# Mutating a nanobody against a Verrucomicrobiales lipoprotein

The target is a lipoprotein from Verrucomicrobiales.

Target sequence: MLRLLASLTVCLTLAGCLGSECVNEVSEVLESPDGTKKIVVFSRNCGATTGFNTQASIIETKQKLPDAGGNAFVVDKGTAKVSWKKDGGVAVVFDRGVRVFKKEPAVSGVAIEYREE

Starting nanobody: QVQLVESGGGSVQAGGSLRLSCAASGTISNIYSMGWFRQAPGKEREGVAALFRKSGDTYYADSVKGRFTVSLDNAKNTVYLQMNSLKPEDTALYYCAASSAGTISLKRYTGYSYWGQGTQVTVSA

The predicted pose of the binder on its target:
């Protein structure tokens, strides 16, 4: 009786502690040439079942990175090289063979050019 | 084509303050971000603080937030690091760095094209 109640309480608290919160871990920030926008490159970990990933969001320079997945691209396993072009567009180079879950051609009027190497 | 010269290092007791300066010269119009890195003996070089010149936005390592302030004097092309509430673990060689690629990363120093010679900061208990 007492052991069952203690076990149930521990399980409930552990389950609550193991909740599915996601955490963005920023690796790089790149500011646009005019200083109004930025590209934030990050990984998003949603617990033990989340694989390694590389994501990016294009947001206003003053904006904090939202607690959300990337609004520009999301790839699984592999790296992305990101740069601003002089014309205000973005260039993205993926490792050859990455799995792509999101690859937007534009975000907030910013054109994005993708290639693999 | 860009030269970075640090100054302001020295020895101080824990709880003290120091201000580092980094004067930039040369083709500085190509510099989009500037910042500070440090390396303690036996440790990897790590980012401390940096800013974008255009927006003025600043970024700090968690270990220095609230104690260190990075700032830029555009007239003198000089970036500063005000270090308050210094701790023995802040002891390191401090480097000024600049990027022509428009990037800030405090976890990696790739993307920084220009580096100063470094200035030593020693914090005694």
């Amino acid at each position: 009786m007492l052991r069952l109640l203690a076990s149930l309480t521990v399980c409930l608290t552990l389950a609550g502690c193991l909740g599915s919160e996601c955490v963005n871990e920023v690796s790089e920030v790149l500011e646009s040439p005019d200083g109004t926008k930025k590209i934030v490159v990050f990984s998003r970990n949603c617990g033990a079942t989340t694989g390694f990933n590389t994501q990016a969001s294009i947001i206003e320079t003053k904006q904090k990175l939202p607690d959300a997945g990337g609004n520009a691209f999301v790839v699984d396993k592999g790296t992305a090289k990101v740069s601003w072009k002089k014309d205000g567009g973005v260039a993205v180079v993926f490792d050859r063979g990455v799995r792509v879950f999101k690859k937007e051609p534009a975000v907030s009027g910013v054109a994005i050019e993708y290639r693999e190497e | 084509q860009v030269q970075l010269v640090e100054s302001g290092g020295g020895s101080v007791q824990a709880g003290g303050s120091l201000r580092l300066s980094c004067a930039a010269s040369g083709t500085i119009s190509n510099i989009y971000s500037m910042g500070w890195f440090r390396q303690a003996p036996g440790k990897e070089r790590e980012g401390v603080a940096a800013l974008f010149r255009k927006s003025g936005d600043t970024y700090y390592a968690d270990s220095v937030k609230g104690r260190f302030t990075v700032s830029l004097d555009n007239a003198k092309n000089t970036v500063y690091l005000q270090m308050n509430s210094l701790k023995p673990e802040d002891t390191a060689l401090y480097y000024c760095a600049a990027s022509s690629a428009g990037t800030i990363s405090l976890k990696r120093y790739t993307g920084y094209s220009y580096w100063g010679q470094g200035t030593q900061v020693t914090v005694s208990a």

All structures and effects here come from computation, with designs judged by interface scores and not by experiment.

## F52E

Can glutamate replace the nanobody's F52 (numbered sequentially along the chain), a CDR2 residue resting against the target's V29, L30 and E31? The variant scores far below the starting design, and its placement on the target is uncertain. Trading a greasy ring for a negative charge beside V29 and E31 is probably costly.

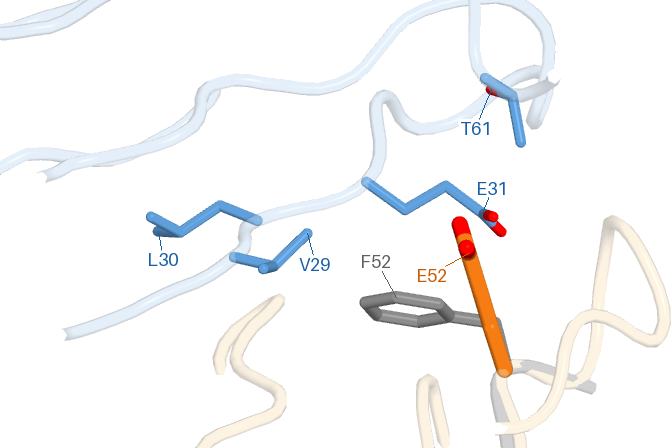
F52E laid onto the starting pose near target V29, L30, E31 and T61, with the old side chain gray, the new one orange and target residues blue. Here and below, any dashes link polar atoms that lie close in one sampled model; only those that persist from model to model count as bonds in the text.

## G102K

What happens when lysine replaces G102, a CDR3 residue whose backbone hydrogen-bonds to that of the target's E31? This scores above the start and becomes the working design.

K102 keeps that bond, lies against E31 and hydrogen-bonds to the target's P33 backbone, a reach that may explain the gain. Elsewhere, the nanobody's L106 gains a backbone bond to target S27, while its F52 leaves L30 and its T103 loses a hydrogen bond to E28.

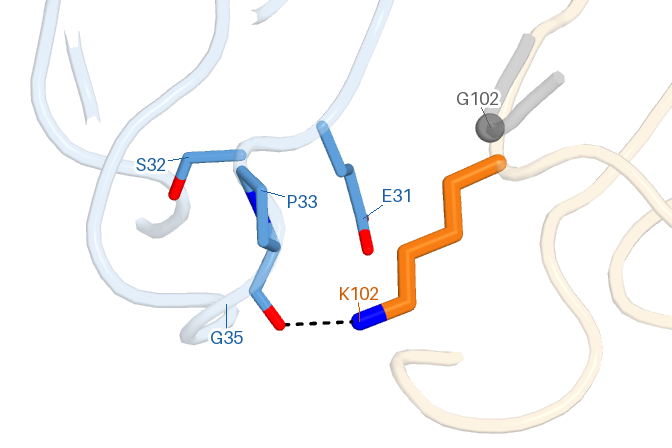
G102K beside target E31, S32, P33 and G35.

## F52D

How does aspartate fare in place of F52, which now contacts target V29 and E31? It lands far below the working design, with no reliable pose. Like glutamate, it presumably offers V29 little nonpolar surface and puts like charge near E31.

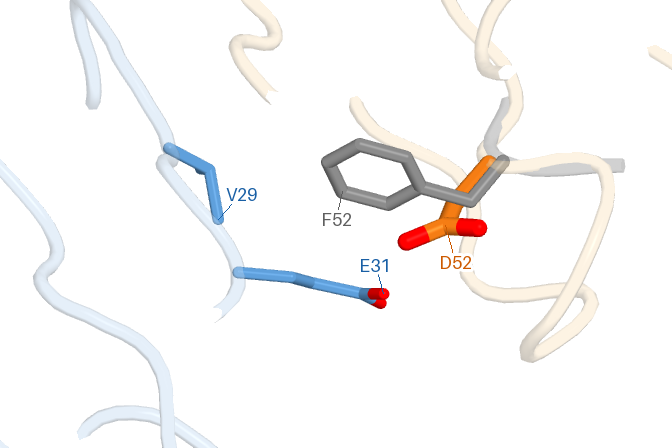
F52D laid onto the working design's pose, with target V29 and E31.

## K102N

Could asparagine do the job of K102, which touches target E31 and P33? The variant scores below the working design. N102 retains the backbone bond and packing with E31 but misses P33, probably because it is too short.

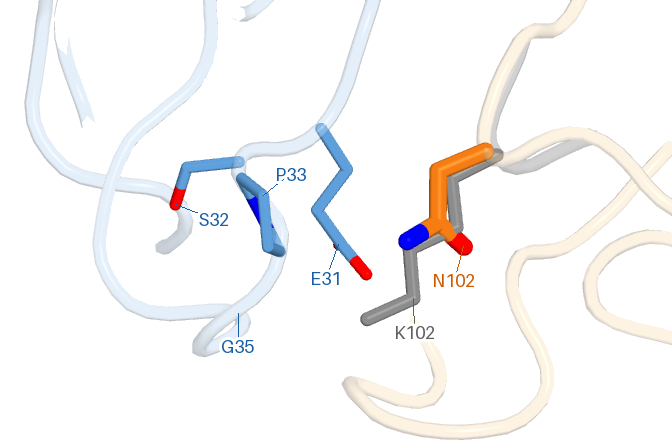
K102N with target E31, S32, P33 and G35.

## F52L

Is leucine, also hydrophobic, a substitute for F52 against target V29 and E31? The score falls far below the working design's, and no dependable pose emerges. Hydrophobicity alone seems insufficient, which suggests the ring's size and flat shape matter.

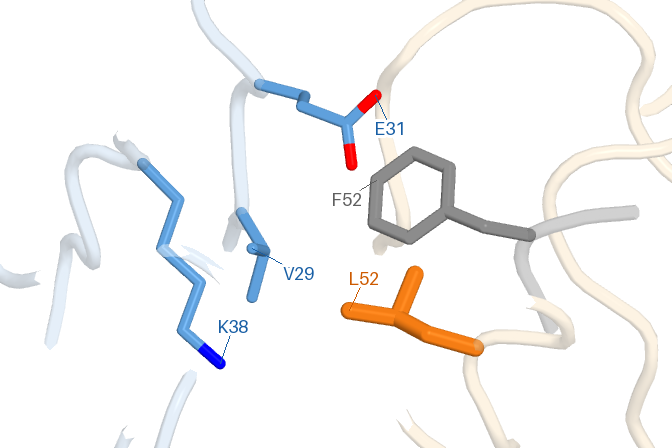
F52L near target V29, E31 and K38.

## Y59D

The nanobody's Y59, in CDR2, leans on target V29 and hydrogen-bonds to K38, so what does aspartate do here? This variant scores far lower than the working design and cannot be placed with confidence. Aspartate could in principle pair with lysine, but it likely lacks the reach and cannot cover V29 as the ring does.

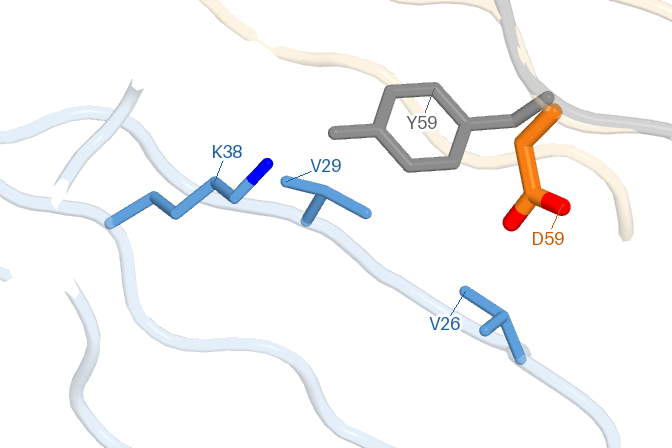
Y59D laid onto the working design's pose, with target V26, V29 and K38.

## K102H

Can histidine take over K102's contacts with target E31 and P33? It scores below lysine, which stays. H102 keeps only the backbone bond to E31. As with asparagine, the link to P33 is gone, suggesting that this position benefits from a long, flexible hydrogen-bond donor.

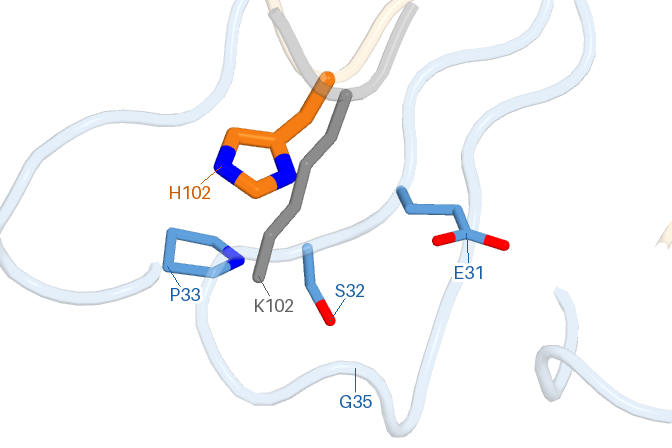
K102H alongside target E31, S32, P33 and G35.

## I104R

In CDR3, I104 pairs its backbone with that of target V29, so does a switch to arginine matter? It does: the variant scores far below the working design, without a trustworthy pose. A backbone bond does not explain this, though isoleucine's preference for an extended strand may help hold the pairing.

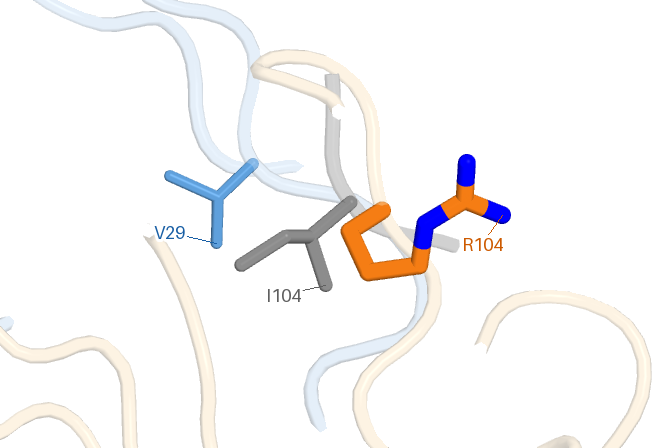
I104R next to target V29.

## S105D

What about aspartate at S105, a CDR3 residue that only grazes target S27 and E28? The score is about level with the working design's, and serine stays. D105 sits near the like-charged E28 at no evident cost, so this side chain seems to contribute little.

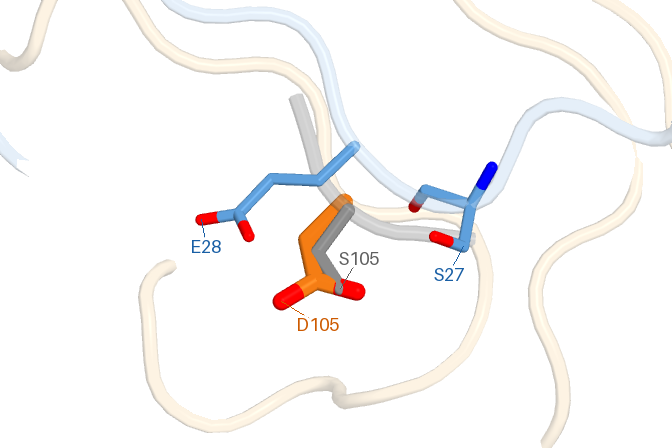
S105D with target S27 and E28.

## T103R

How does arginine compare with CDR3's T103, which lies against target E28? The variant scores above the working design and takes its place.

R103 forms a salt bridge with E28, packs against both E28 and L30, and hydrogen-bonds to the backbone of the target's V82. Arginine probably suits the site because its long stem supplies packing while its positive tip meets the acid and reaches another strand.

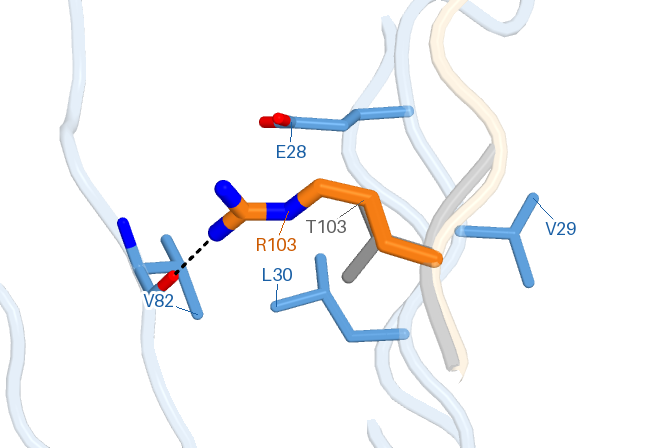
T103R among target E28, V29, L30 and V82.

## L106Y

Can tyrosine stand in for L106, the CDR3 residue bonded backbone to backbone with target S27? The result scores far below the working design, and the pose becomes uncertain. The backbone contact gives no explanation, but the ring with its polar hydroxyl may be hard to accommodate.

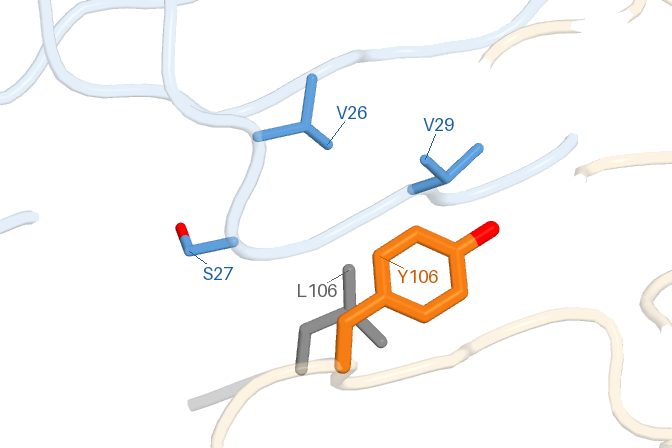
L106Y near target V26, S27 and V29.

## F52Y

What if F52, against target V29 and E31, gains a hydroxyl and becomes tyrosine? This scores far below the working design. Y52 still touches V29 and adds a hydrogen bond to its backbone, but no longer packs against E31. The hydroxyl may displace the ring from a snug fit, at a cost the new bond does not repay.

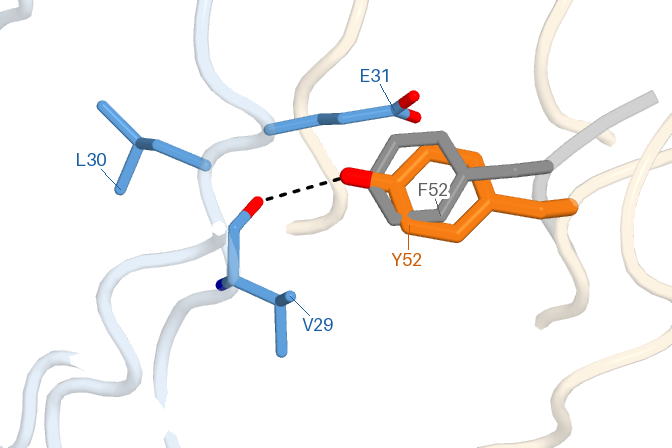
F52Y with target V29, L30 and E31.

## I104V

Does trimming I104 to valine affect a residue whose contact is a backbone bond to target V29? The variant ends up far below the working design.

That bond survives, but CDR2 rearranges: Y59 loses target V29 and K38, F52 loses E31, and K54 and S55 settle against the target's T61 and K62. Valine also favors strands, so isoleucine's exact bulk may be what supports the surrounding interface.

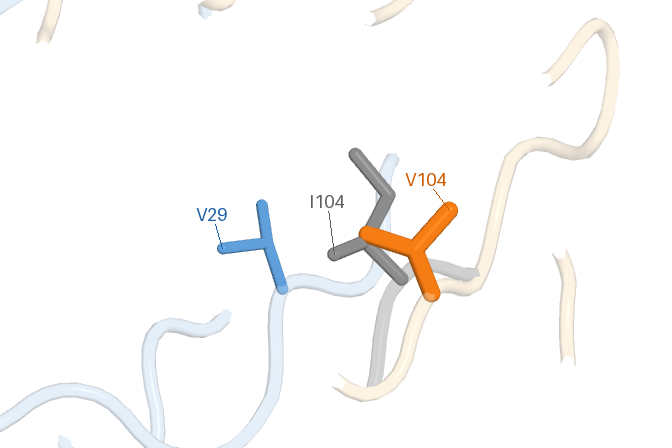
I104V beside target V29.

## D57Q

CDR2's D57 currently forms a salt bridge with target K38, so what does glutamine do in its place? It scores above aspartate, giving a new working design. Q57 gives up the bridge and lies against the target's T61 and K62. The longer side chain probably gains more from reaching that loop than it loses in charge pairing.

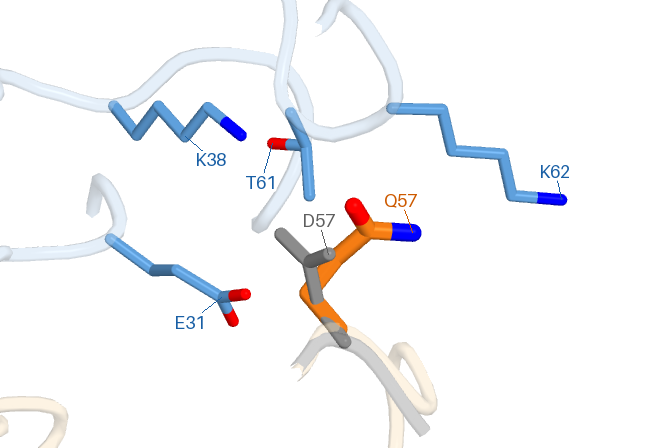
D57Q with target E31, K38, T61 and K62.

## L106F

How does phenylalanine fare at L106, with its backbone bond to target S27? The two score about the same, and leucine is retained. F106 keeps the bond and adds packing against target V26 for no clear benefit. A ring evidently fits, which points to the hydroxyl as tyrosine's problem.

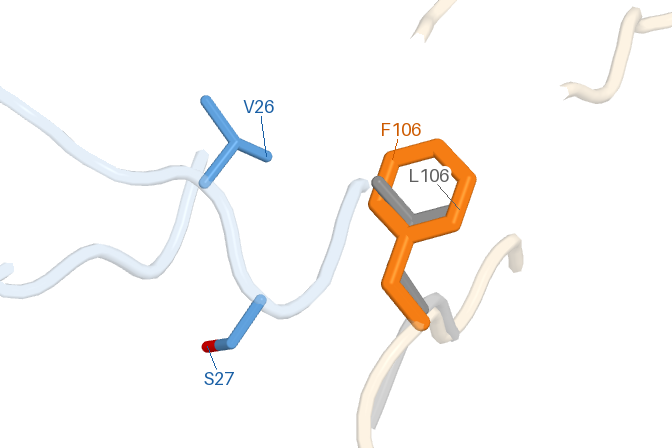
L106F with target V26 and S27.

## I104P

Could proline replace I104 opposite the backbone of target V29? The variant scores well below the working design, a large drop with no convincing pose. Proline lacks a backbone NH and bends strands, so it likely disrupts the pairing as well as removing isoleucine's shape.

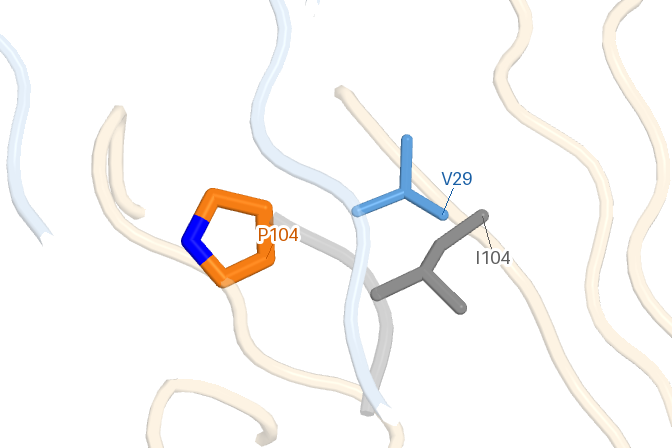
I104P laid onto the working design's pose near target V29.

## Q57E

What changes if Q57, resting on target T61 and K62, becomes the charged glutamate? The score is essentially unchanged, so glutamine stays.

E57 keeps that packing and forms salt bridges with target K38 and K64, while the nanobody's R108 loses its bridge to E28. With glutamate matching glutamine and aspartate trailing it, length appears to matter more than charge.

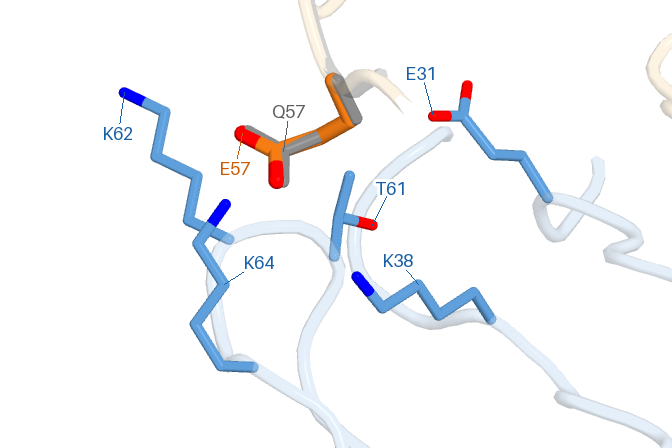
Q57E among target E31, K38, T61, K62 and K64.

## I104K

Does lysine work at I104, the backbone partner of target V29? It scores far below the working design, and its position on the target is unresolved. Together with arginine, valine and proline, this suggests a need for isoleucine's particular nonpolar shape, though its direct contacts do not show why.

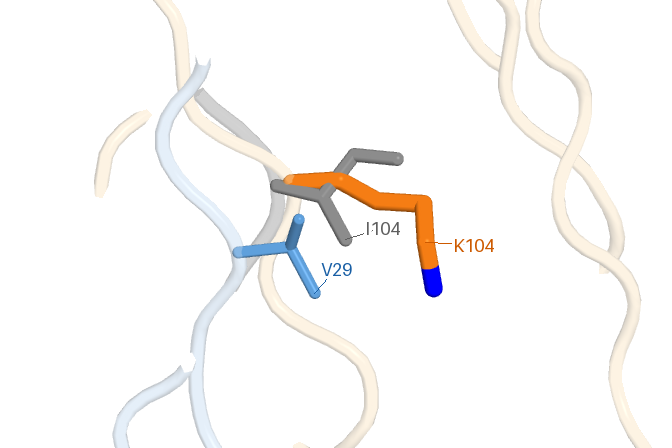
I104K next to target V29.

## The final design

The best design carries G102K, T103R and D57Q. It scores far above the start, and its predicted interface is confident.

Final nanobody: QVQLVESGGGSVQAGGSLRLSCAASGTISNIYSMGWFRQAPGKEREGVAALFRKSGQTYYADSVKGRFTVSLDNAKNTVYLQMNSLKPEDTALYYCAASSAKRISLKRYTGYSYWGQGTQVTVSA

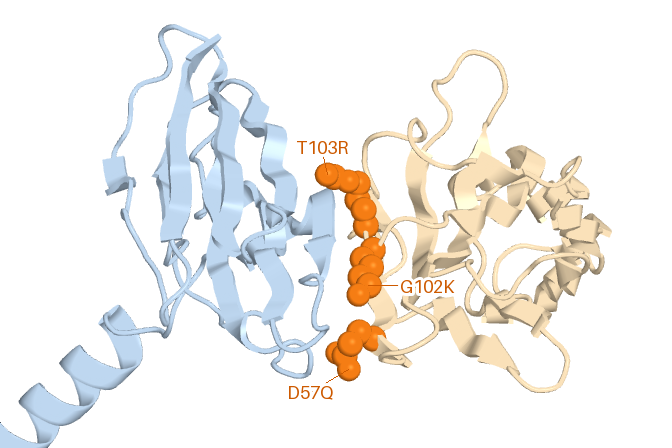
The final complex, with the target pale blue, the nanobody pale orange and the mutated side chains as orange spheres.

## What this target wants from a binder

The predictions favor a CDR3 that runs along the target's strand, with nanobody positions 102, 104 and 106 pairing backbones with E31, V29 and S27. Long, positive side chains suit this acidic stretch: K102 reaches the target's P33 backbone, and R103 engages E28 and V82. The nanobody's K107 and R108 also form salt bridges with E25 and E28, though neither was varied.

Around the target's V29, the models favor keeping the nanobody's F52, Y59 and I104. Position 57 prefers glutamine or glutamate, long enough to lie against target T61 and K62. Position 106 accepts leucine or phenylalanine, and 105 accepts serine or aspartate.

The predictions argue against charges at 52, 59 or 104, proline at 104, and asparagine or histidine in place of K102. Even mild-looking changes are best avoided where the fit seems tight: F52L, F52Y, I104V and L106Y all score far lower.